Researcher: The target is a CBS domain-containing protein from Actinomycetota: MATIGDVMTKDVVTLSSDSTVSDAAQVMVQGGFGSVIVVHGRILLGILTERDVLRAAASEEDLRSASVERWMTPDPDTSGPDLDTEEAAGLMLSRGYRHLPVVVDGDLVGMASLRDVLSARIARR

The starting nanobody, numbered sequentially along its chain, is: QVQLVESGGGLVQAGGSLRLSCAASGFTSSIIALAWFRRAPGKEREFVAAIDDDTDSTFYTDSVKGRFTISRDHAKNTVSLQMNSLRPEDTAVYYCAAIGEDPLSNRLERYWGQGTRVTVSA

The two are predicted to dock like this:
């Protein structure tokens, strides 16, 4: 049975909590992805998405000074690396999450997408 | 437009079986799974079962494992839920759902049918 640790992306793109929304937008555009994880050191604080960037822009706030911490979704649900992919799929589908951050003792160690979790079932014996 | 139409609900005695069906249409490329949820009287809607749209891998909530089977007929574009060994606590309105990805957020998009009522008598 595959675990979240087996399918997660370990090279998670993060921003520090003192980054700006403009910083986040640049990282998303340059990397071609729709969300970033906000950390303090290795500690997961939240997730910021393209929709959050749009909300901040619509607020007339200067994005070059707007805090990612203000606009992110704080304290997302997480998993340890040993959760099996069937349980992970159920959790993500029940709660409506596309991505599940993976932590060990509060430290971010990876991230799994629902697509990654669903695809792991193809490799079953 | 995603459209979902459930059928097959009804009254059944405890220990009996029932098969729900859902005709699905209007899918976009963002749809990744089909699912069944249920809402019991006075409770929130809860996840029951899902099937991956591409691989047909199946997922179940613990309370129905071994009793319910989700399946997909790709030719008819339907998803079904075979419910065996029914219990009074399975009484609920059952909703077919299509699960899509919202590329701009960390949230799934969930599209709902109108629901079909299942009543399990003691």
């Amino acid at each position: 049975m595959a675990t979240i640790g087996d399918v997660m992306t370990k090279d998670v793109v993060t921003l520090s909590s003192d980054s700006t929304v403009s910083d986040a937008a640049q990282v998303m555009v340059q990397g071609g992805f729709g969300s970033v994880i906000v950390v303090h050191g290795r500690i997961l604080l939240g997730i910021l998405t393209e929709r959050d960037v749009l909300r901040a822009a619509a607020s007339e706030e200067d994005l070059r000074s707007a805090s990612v911490e203000r606009w992110m979704t704080p304290d997302p649900d997480t998993s340890g690396p040993d959760l099996d992919t069937e349980e992970a799929a159920g959790l993500m589908l029940s709660r409506g999450y596309r991505h599940l951050p993976v932590v060990v003792d509060g430290d971010l160690v990876g991230m799994a997408s629902l697509r990654d979790v669903l695809s792991a079932r193809i490799a079953r014996r | 437009q995603v459209q979902l139409v459930e059928s097959g609900g009804g009254l059944v005695q405890a220990g009996g079986s029932l098969r729900l069906s859902c005709a699905a249409s209007g899918f976009t490329s963002s749809i990744i799974a089909l699912a069944w949820f249920r809402r019991a009287p006075g409770k929130e809607r809860e996840f029951v079962a899902a099937i991956d749209d591409d691989t047909d891998s199946t997922f179940y909530t613990d309370s129905v494992k071994g009793r319910f089977t989700i399946s997909r007929d790709h030719a008819k574009n339907t998803v079904s839920l075979q419910m065996n060994s029914l219990r009074p606590e399975d009484t609920a309105v059952y909703y077919c759902a299509a699960i899509g990805e919202d590329p701009l957020s960390n949230r799934l998009e969930r599209y709902w049918g109108q629901g079909t009522r299942v009543t399990v008598s003691a």

Modeller: All structures and binding effects discussed here are computed predictions, not experimental measurements.

Researcher: What does the first candidate, L108Y in the binder's CDR3, do?

Modeller: L108 sits among target L93, G96, Y97, R98 and L114, with a backbone hydrogen bond to G96. The mutation is predicted to be strongly deleterious. No reliable binding pose emerges, perhaps because tyrosine is too bulky for the space leucine fills. The starting design remains the parent sequence, on which the next candidate is built.

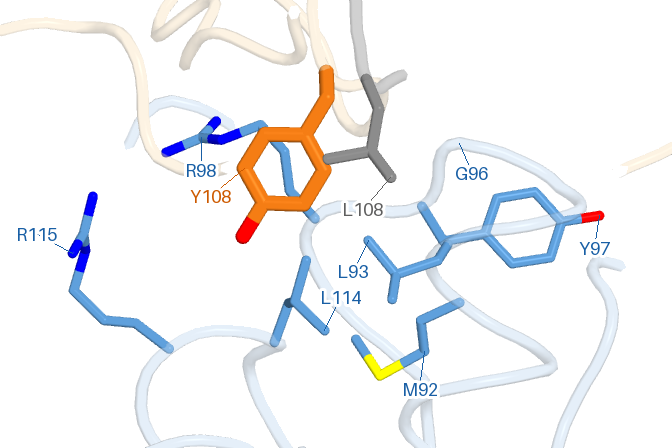
L108Y is shown with the old side chain in gray, the new one in orange and target residues, including L93, Y97 and L114, in blue. Only one of the repeated predictions is pictured each time, with dashes for its possible hydrogen bonds; only those that persist from model to model count as bonds in the text.

Researcher: What about S57V, in CDR2?

Modeller: S57 only grazes target R121. Valine is predicted to be neutral and is not kept. It rests against R121, while binder S105 loses its hydrogen bond to target R51, with no apparent net gain.

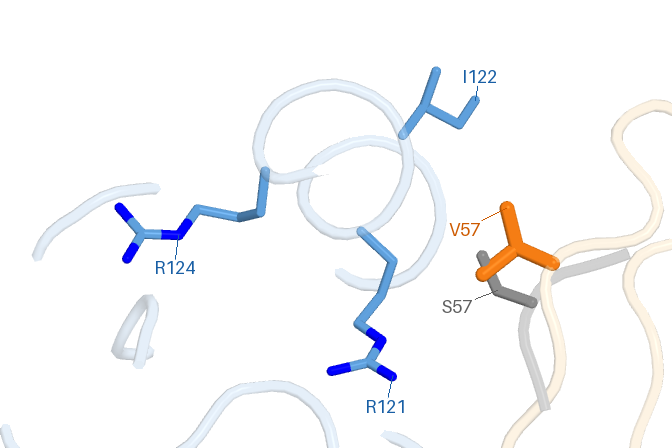
S57V is shown beside target R121, I122 and R124.

Researcher: How does D102E+L104F+N106D, all in CDR3, fare?

Modeller: D102 forms a salt bridge with target R51, and its backbone bonds to target R98. L104 lies against target E50 and pairs backbones with R51, while N106 hydrogen-bonds to target R98 and H99. The modelled interaction is essentially unchanged, so the parent sequence stays. Most contacts survive, which may explain why. E102 adds packing against target R51 and D106 against target I47, but the bond to the H99 backbone disappears, as does the one from binder S105 to R51.

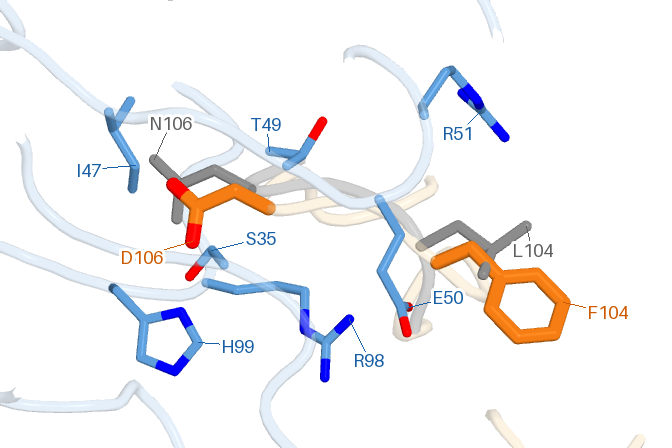
N106D and L104F are shown with target I47, E50, R51, R98 and H99.

Researcher: And D52Q+S57L, in CDR2?

Modeller: D52 and S57 make only glancing contact with target L118 and R121, respectively. The pair is predicted to be neutral and is set aside. Q52 settles against target L118, and L57 against target R121 and R125. Losses elsewhere may offset this: binder I32, F59 and S105 give up contacts with target R115, E86 and R51, respectively.

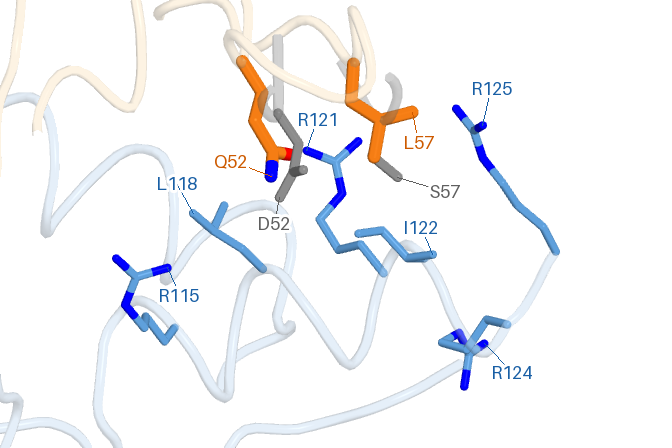
S57L and D52Q are shown near target L118, R121 and R125.

Researcher: What happens with R110Y, in CDR3?

Modeller: R110 hydrogen-bonds to the backbone of target S94. With tyrosine, the modelled interaction gets stronger, and this becomes the parent sequence. Y110 bonds to the backbone of target L93 and G96 and lies against G96, although binder S105 loses its bond to target R51. Glycine leaves the main chain accessible, which probably suits a flat ring tipped with a hydroxyl.

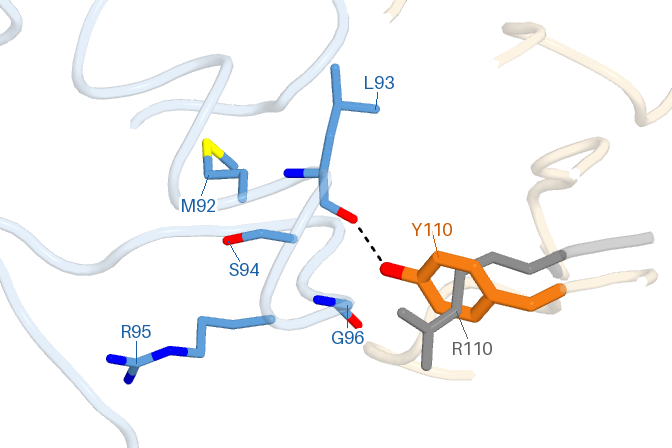
R110Y is shown beside target L93, S94 and G96.

Researcher: Next is E101Y+D102E+N106D. What do the predictions say?

Modeller: E101 packs against target R98 and forms a salt bridge with it. D102 pairs with target R51, and N106 bonds to target R98 and H99. The combination is predicted to be beneficial, and all three mutations join the parent sequence. Y101 lies against R98 without the salt bridge, E102 keeps the bridge to R51, and D106 trades a bond to the H99 backbone for packing against that residue. Binder Y60 and P103 gain backbone hydrogen bonds to target E86 and R51, respectively. An aromatic ring can sit favorably against arginine, but no candidate isolates Y101, so the credit belongs to the set.

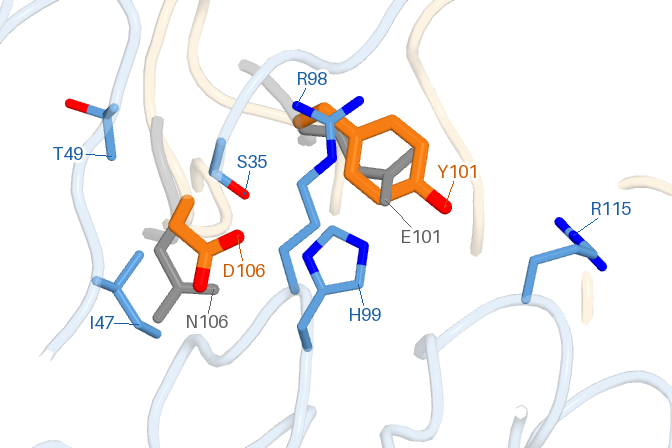
N106D and E101Y are shown with target I47, R98, H99 and R115.

Researcher: What is the effect of D56G, in CDR2?

Modeller: D56 has no lasting contact with the target. The mutation is predicted to be neutral and is not carried forward. Glycine makes no lasting contact either, consistent with a position outside the interface.

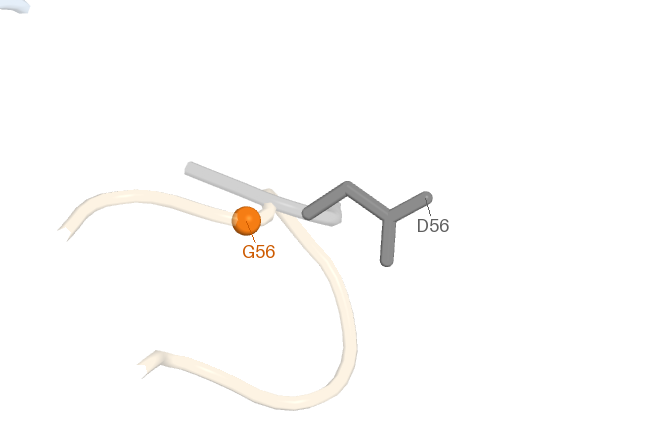
D56G is shown with no target residue near enough to draw.

Researcher: How about S105T+R107T+Y110T, in CDR3?

Modeller: The S105 backbone bonds to target R98. R107 bonds to the backbone of target R95 and rests on G96, while Y110 engages target L93 and G96. The modelled interaction gets much weaker, and the candidate is dropped. T105 touches target R51, but T107 and T110 hardly reach the target, and binder E102 loses its salt bridge. Threonine is plausibly too short to replace the long side chains around target G96, though the individual effects cannot be separated.

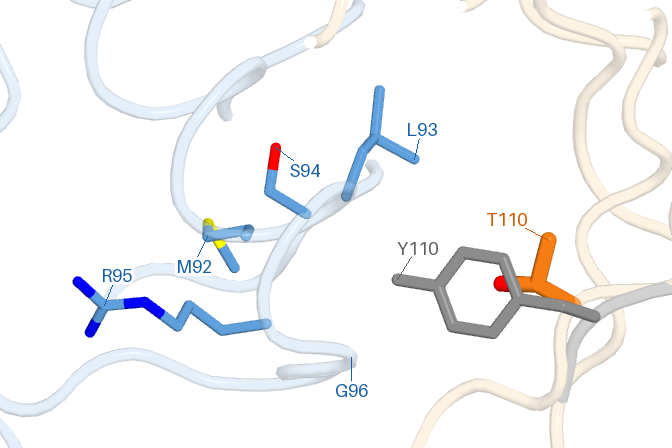
Y110T is shown beside target L93, R95 and G96.

Researcher: What does R107Q+L108K+Y110W give?

Modeller: All three original residues meet the target stretch around G96, with L108 also reaching target L114. This set is predicted to be highly deleterious, leaving the parent sequence as it is. There is no dependable pose from which to read contacts. Placing a charged lysine in leucine's largely nonpolar site is one possible cause.

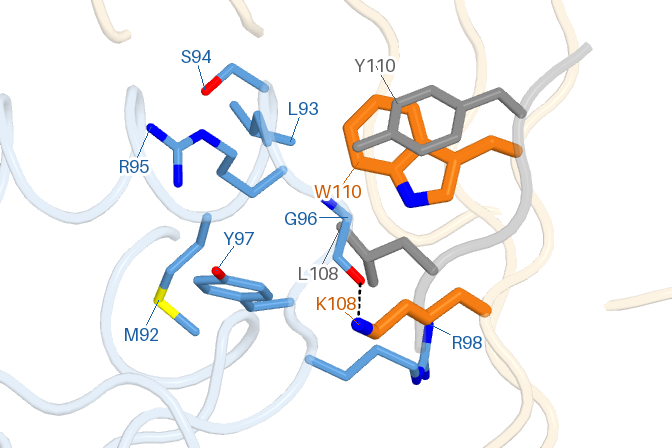
L108K and Y110W are shown with target L93, G96, Y97 and R98.

Researcher: And T58Y+P103Y+R107N, spanning CDR2 and CDR3?

Modeller: T58 brushes target E86 and R121, the P103 backbone bonds to target R51, and R107 contacts target R95 and G96. The modelled interaction weakens sharply, so none is kept. Y58 reaches target R125 and Y103 retains the backbone bond, but N107 only skims target G96 and R98. Losing the arginine's reach or the proline's rigidity could be responsible.

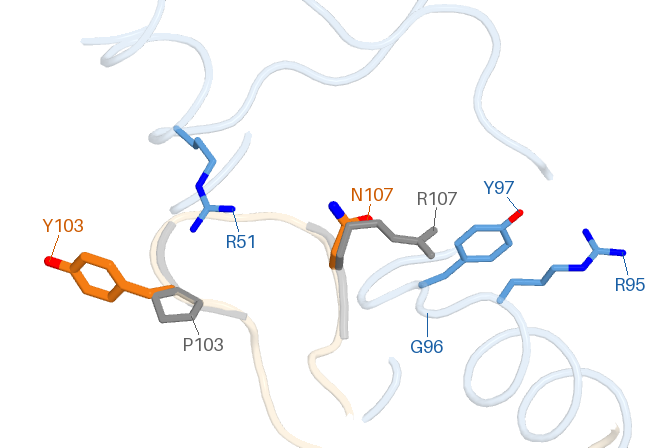
R107N and P103Y are shown near target R51, R95 and G96.

Researcher: What comes of Y101E+L104F+D106N?

Modeller: Y101 rests on target R98, L104 meets target E50 and R51, and D106 bonds to target R98 and H99. The candidate is predicted to be strongly deleterious and is discarded. Yet E101 regains the salt bridge to R98, F104 keeps leucine's contacts, and N106 recovers the bond to the H99 backbone. The contacts do not explain the result, although it agrees with the earlier gain from the set containing Y101 and D106.

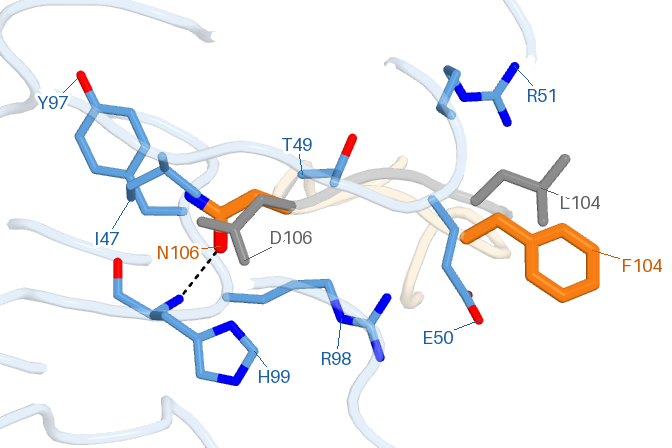
D106N and L104F are shown with target I47, E50, R51 and H99.

Researcher: What about L108F alone?

Modeller: L108 still nestles between target L93, L114 and the G96 to R98 loop. With phenylalanine, the modelled interaction gets far weaker, so leucine stays. As with tyrosine, no trustworthy pose appears. That suggests the difficulty is the ring's size or shape rather than tyrosine's hydroxyl.

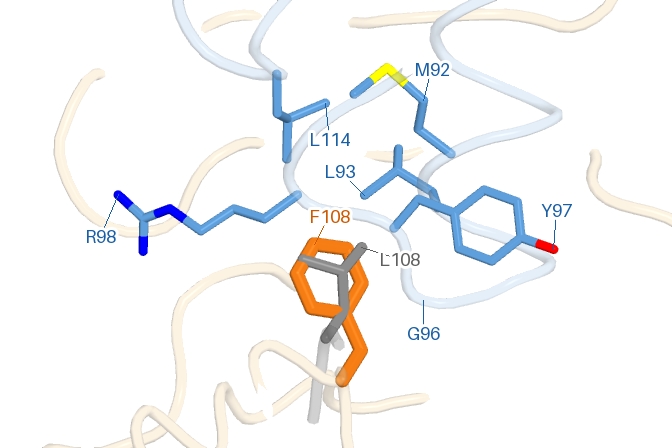
L108F is shown among target L93, G96, Y97, R98 and L114.

Researcher: How does Y101Q+R107Q compare with the parent sequence?

Modeller: Y101 lies against target R98, and R107 contacts target G96 and the R95 backbone. The pair is predicted to be severely deleterious and is not adopted. The binder cannot be placed with confidence. Glutamine offers neither a ring nor arginine's length and charge, so either mutation might loosen the hold on this stretch of the target.

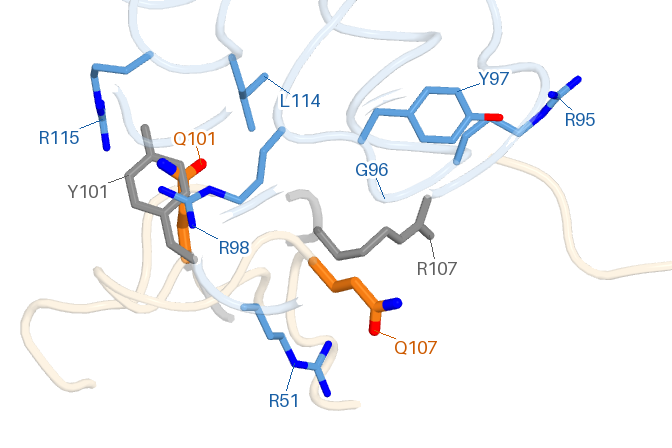
R107Q and Y101Q are shown near target R95, G96 and R98.

Researcher: And L108S+Y110F?

Modeller: L108 fills the site beside target L93 and Y97, and Y110 bonds to the backbone of target L93 and G96. The modelled interaction becomes much weaker, and the parent sequence stands. No convincing pose remains. Serine removes most of leucine's nonpolar surface and phenylalanine lacks tyrosine's hydroxyl, and either loss may matter.

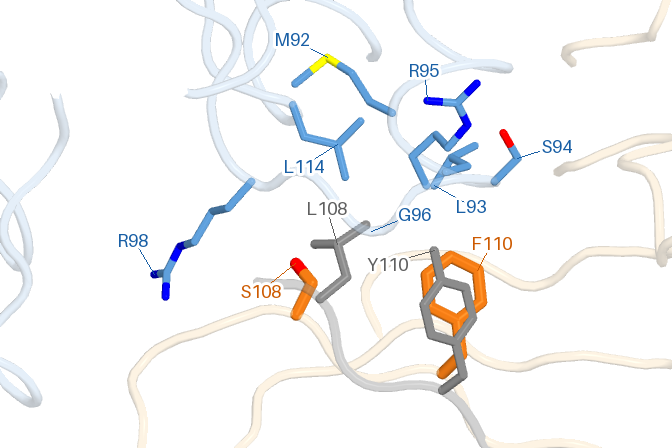
L108S and Y110F are laid onto the parent sequence's pose, beside target L93, G96 and L114.

Researcher: What does I32Q+A33V do in CDR1?

Modeller: I32 leans on target L114, while A33 has no consistent target contact. Together the mutations are predicted to be beneficial, and both enter the parent sequence. Q32 hydrogen-bonds to target R115, and V33 packs against target L93 and L118, although binder F37 and Y110 lose some packing. A polar partner for the arginine and extra nonpolar bulk against the leucines could each help, but neither is examined alone.

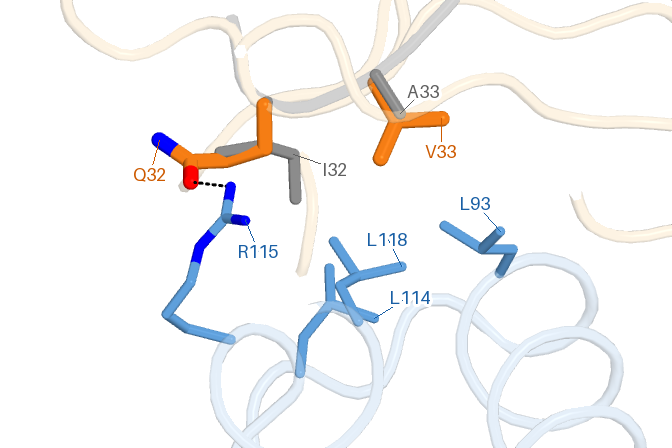
I32Q and A33V are shown with target L93, L114, R115 and L118.

Researcher: What about F59E+L104W+L108V?

Modeller: F59, in CDR2, lies against target E86, A89, L118 and R121. L104 meets target E50 and R51, and L108 occupies its site by target Y97. The set is predicted to be very deleterious and is not kept. Without a reliable pose, the cause is uncertain. Glutamate would bring a like charge near target E86, tryptophan adds bulk, and valine may underfill the L108 site.

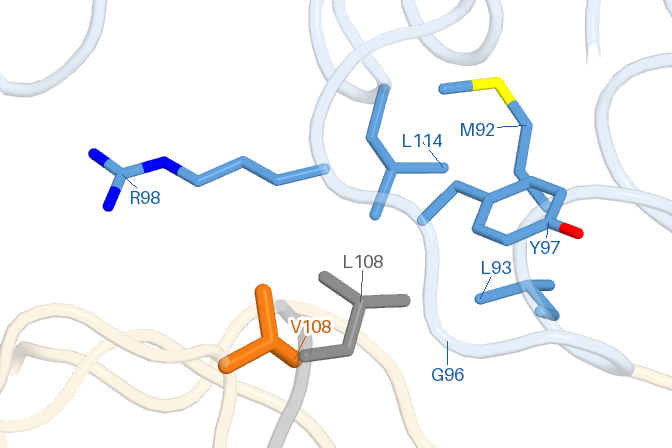
L108V is laid onto the parent sequence's pose, among target L93, Y97, R98 and L114.

Researcher: Which design comes out best overall?

Modeller: It carries I32Q+A33V+E101Y+D102E+N106D+R110Y. Its pose is predicted with confidence, and its modelled interaction is much stronger than the starting design's. Its sequence is: QVQLVESGGGLVQAGGSLRLSCAASGFTSSIQVLAWFRRAPGKEREFVAAIDDDTDSTFYTDSVKGRFTISRDHAKNTVSLQMNSLRPEDTAVYYCAAIGYEPLSDRLEYYWGQGTRVTVSA

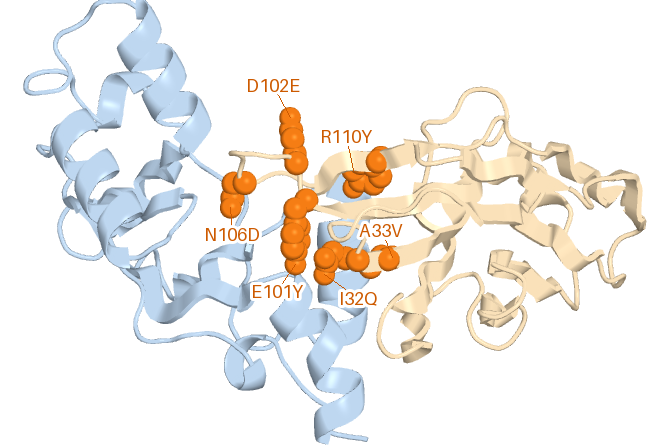
The final complex is shown with the target in pale blue, the binder in pale orange and the side chains that differ from the start as orange spheres.

Researcher: So what does this target want from a binder?

Modeller: The predictions favor a CDR3 that closely follows the target from L93 to H99 and hydrogen-bonds to its backbone. The clearest preferences, supported by single mutations, are leucine at binder position 108 and tyrosine at 110. Arginine at 107 also looks important, since every candidate replacing it is predicted to bind far more weakly, though always with other mutations present.

Binder Y101, E102 and D106 are favored as a group, giving a ring against target R98, an acid for target R51 and a short hydrogen-bonding partner for target H99. In CDR1, the favored pair is a polar Q32 facing target R115 and a small nonpolar V33 against target L93 and L118. Binder F47 and F59 cover the neighboring helices, though their contributions are not isolated.

The predictions argue against aromatic rings at binder position 108 and, less directly, against smaller or charged residues there and shorter side chains at 107 and 110. Extra nonpolar contact from position 57 brings no predicted gain, so a new contact alone is not sufficient reason to keep a mutation.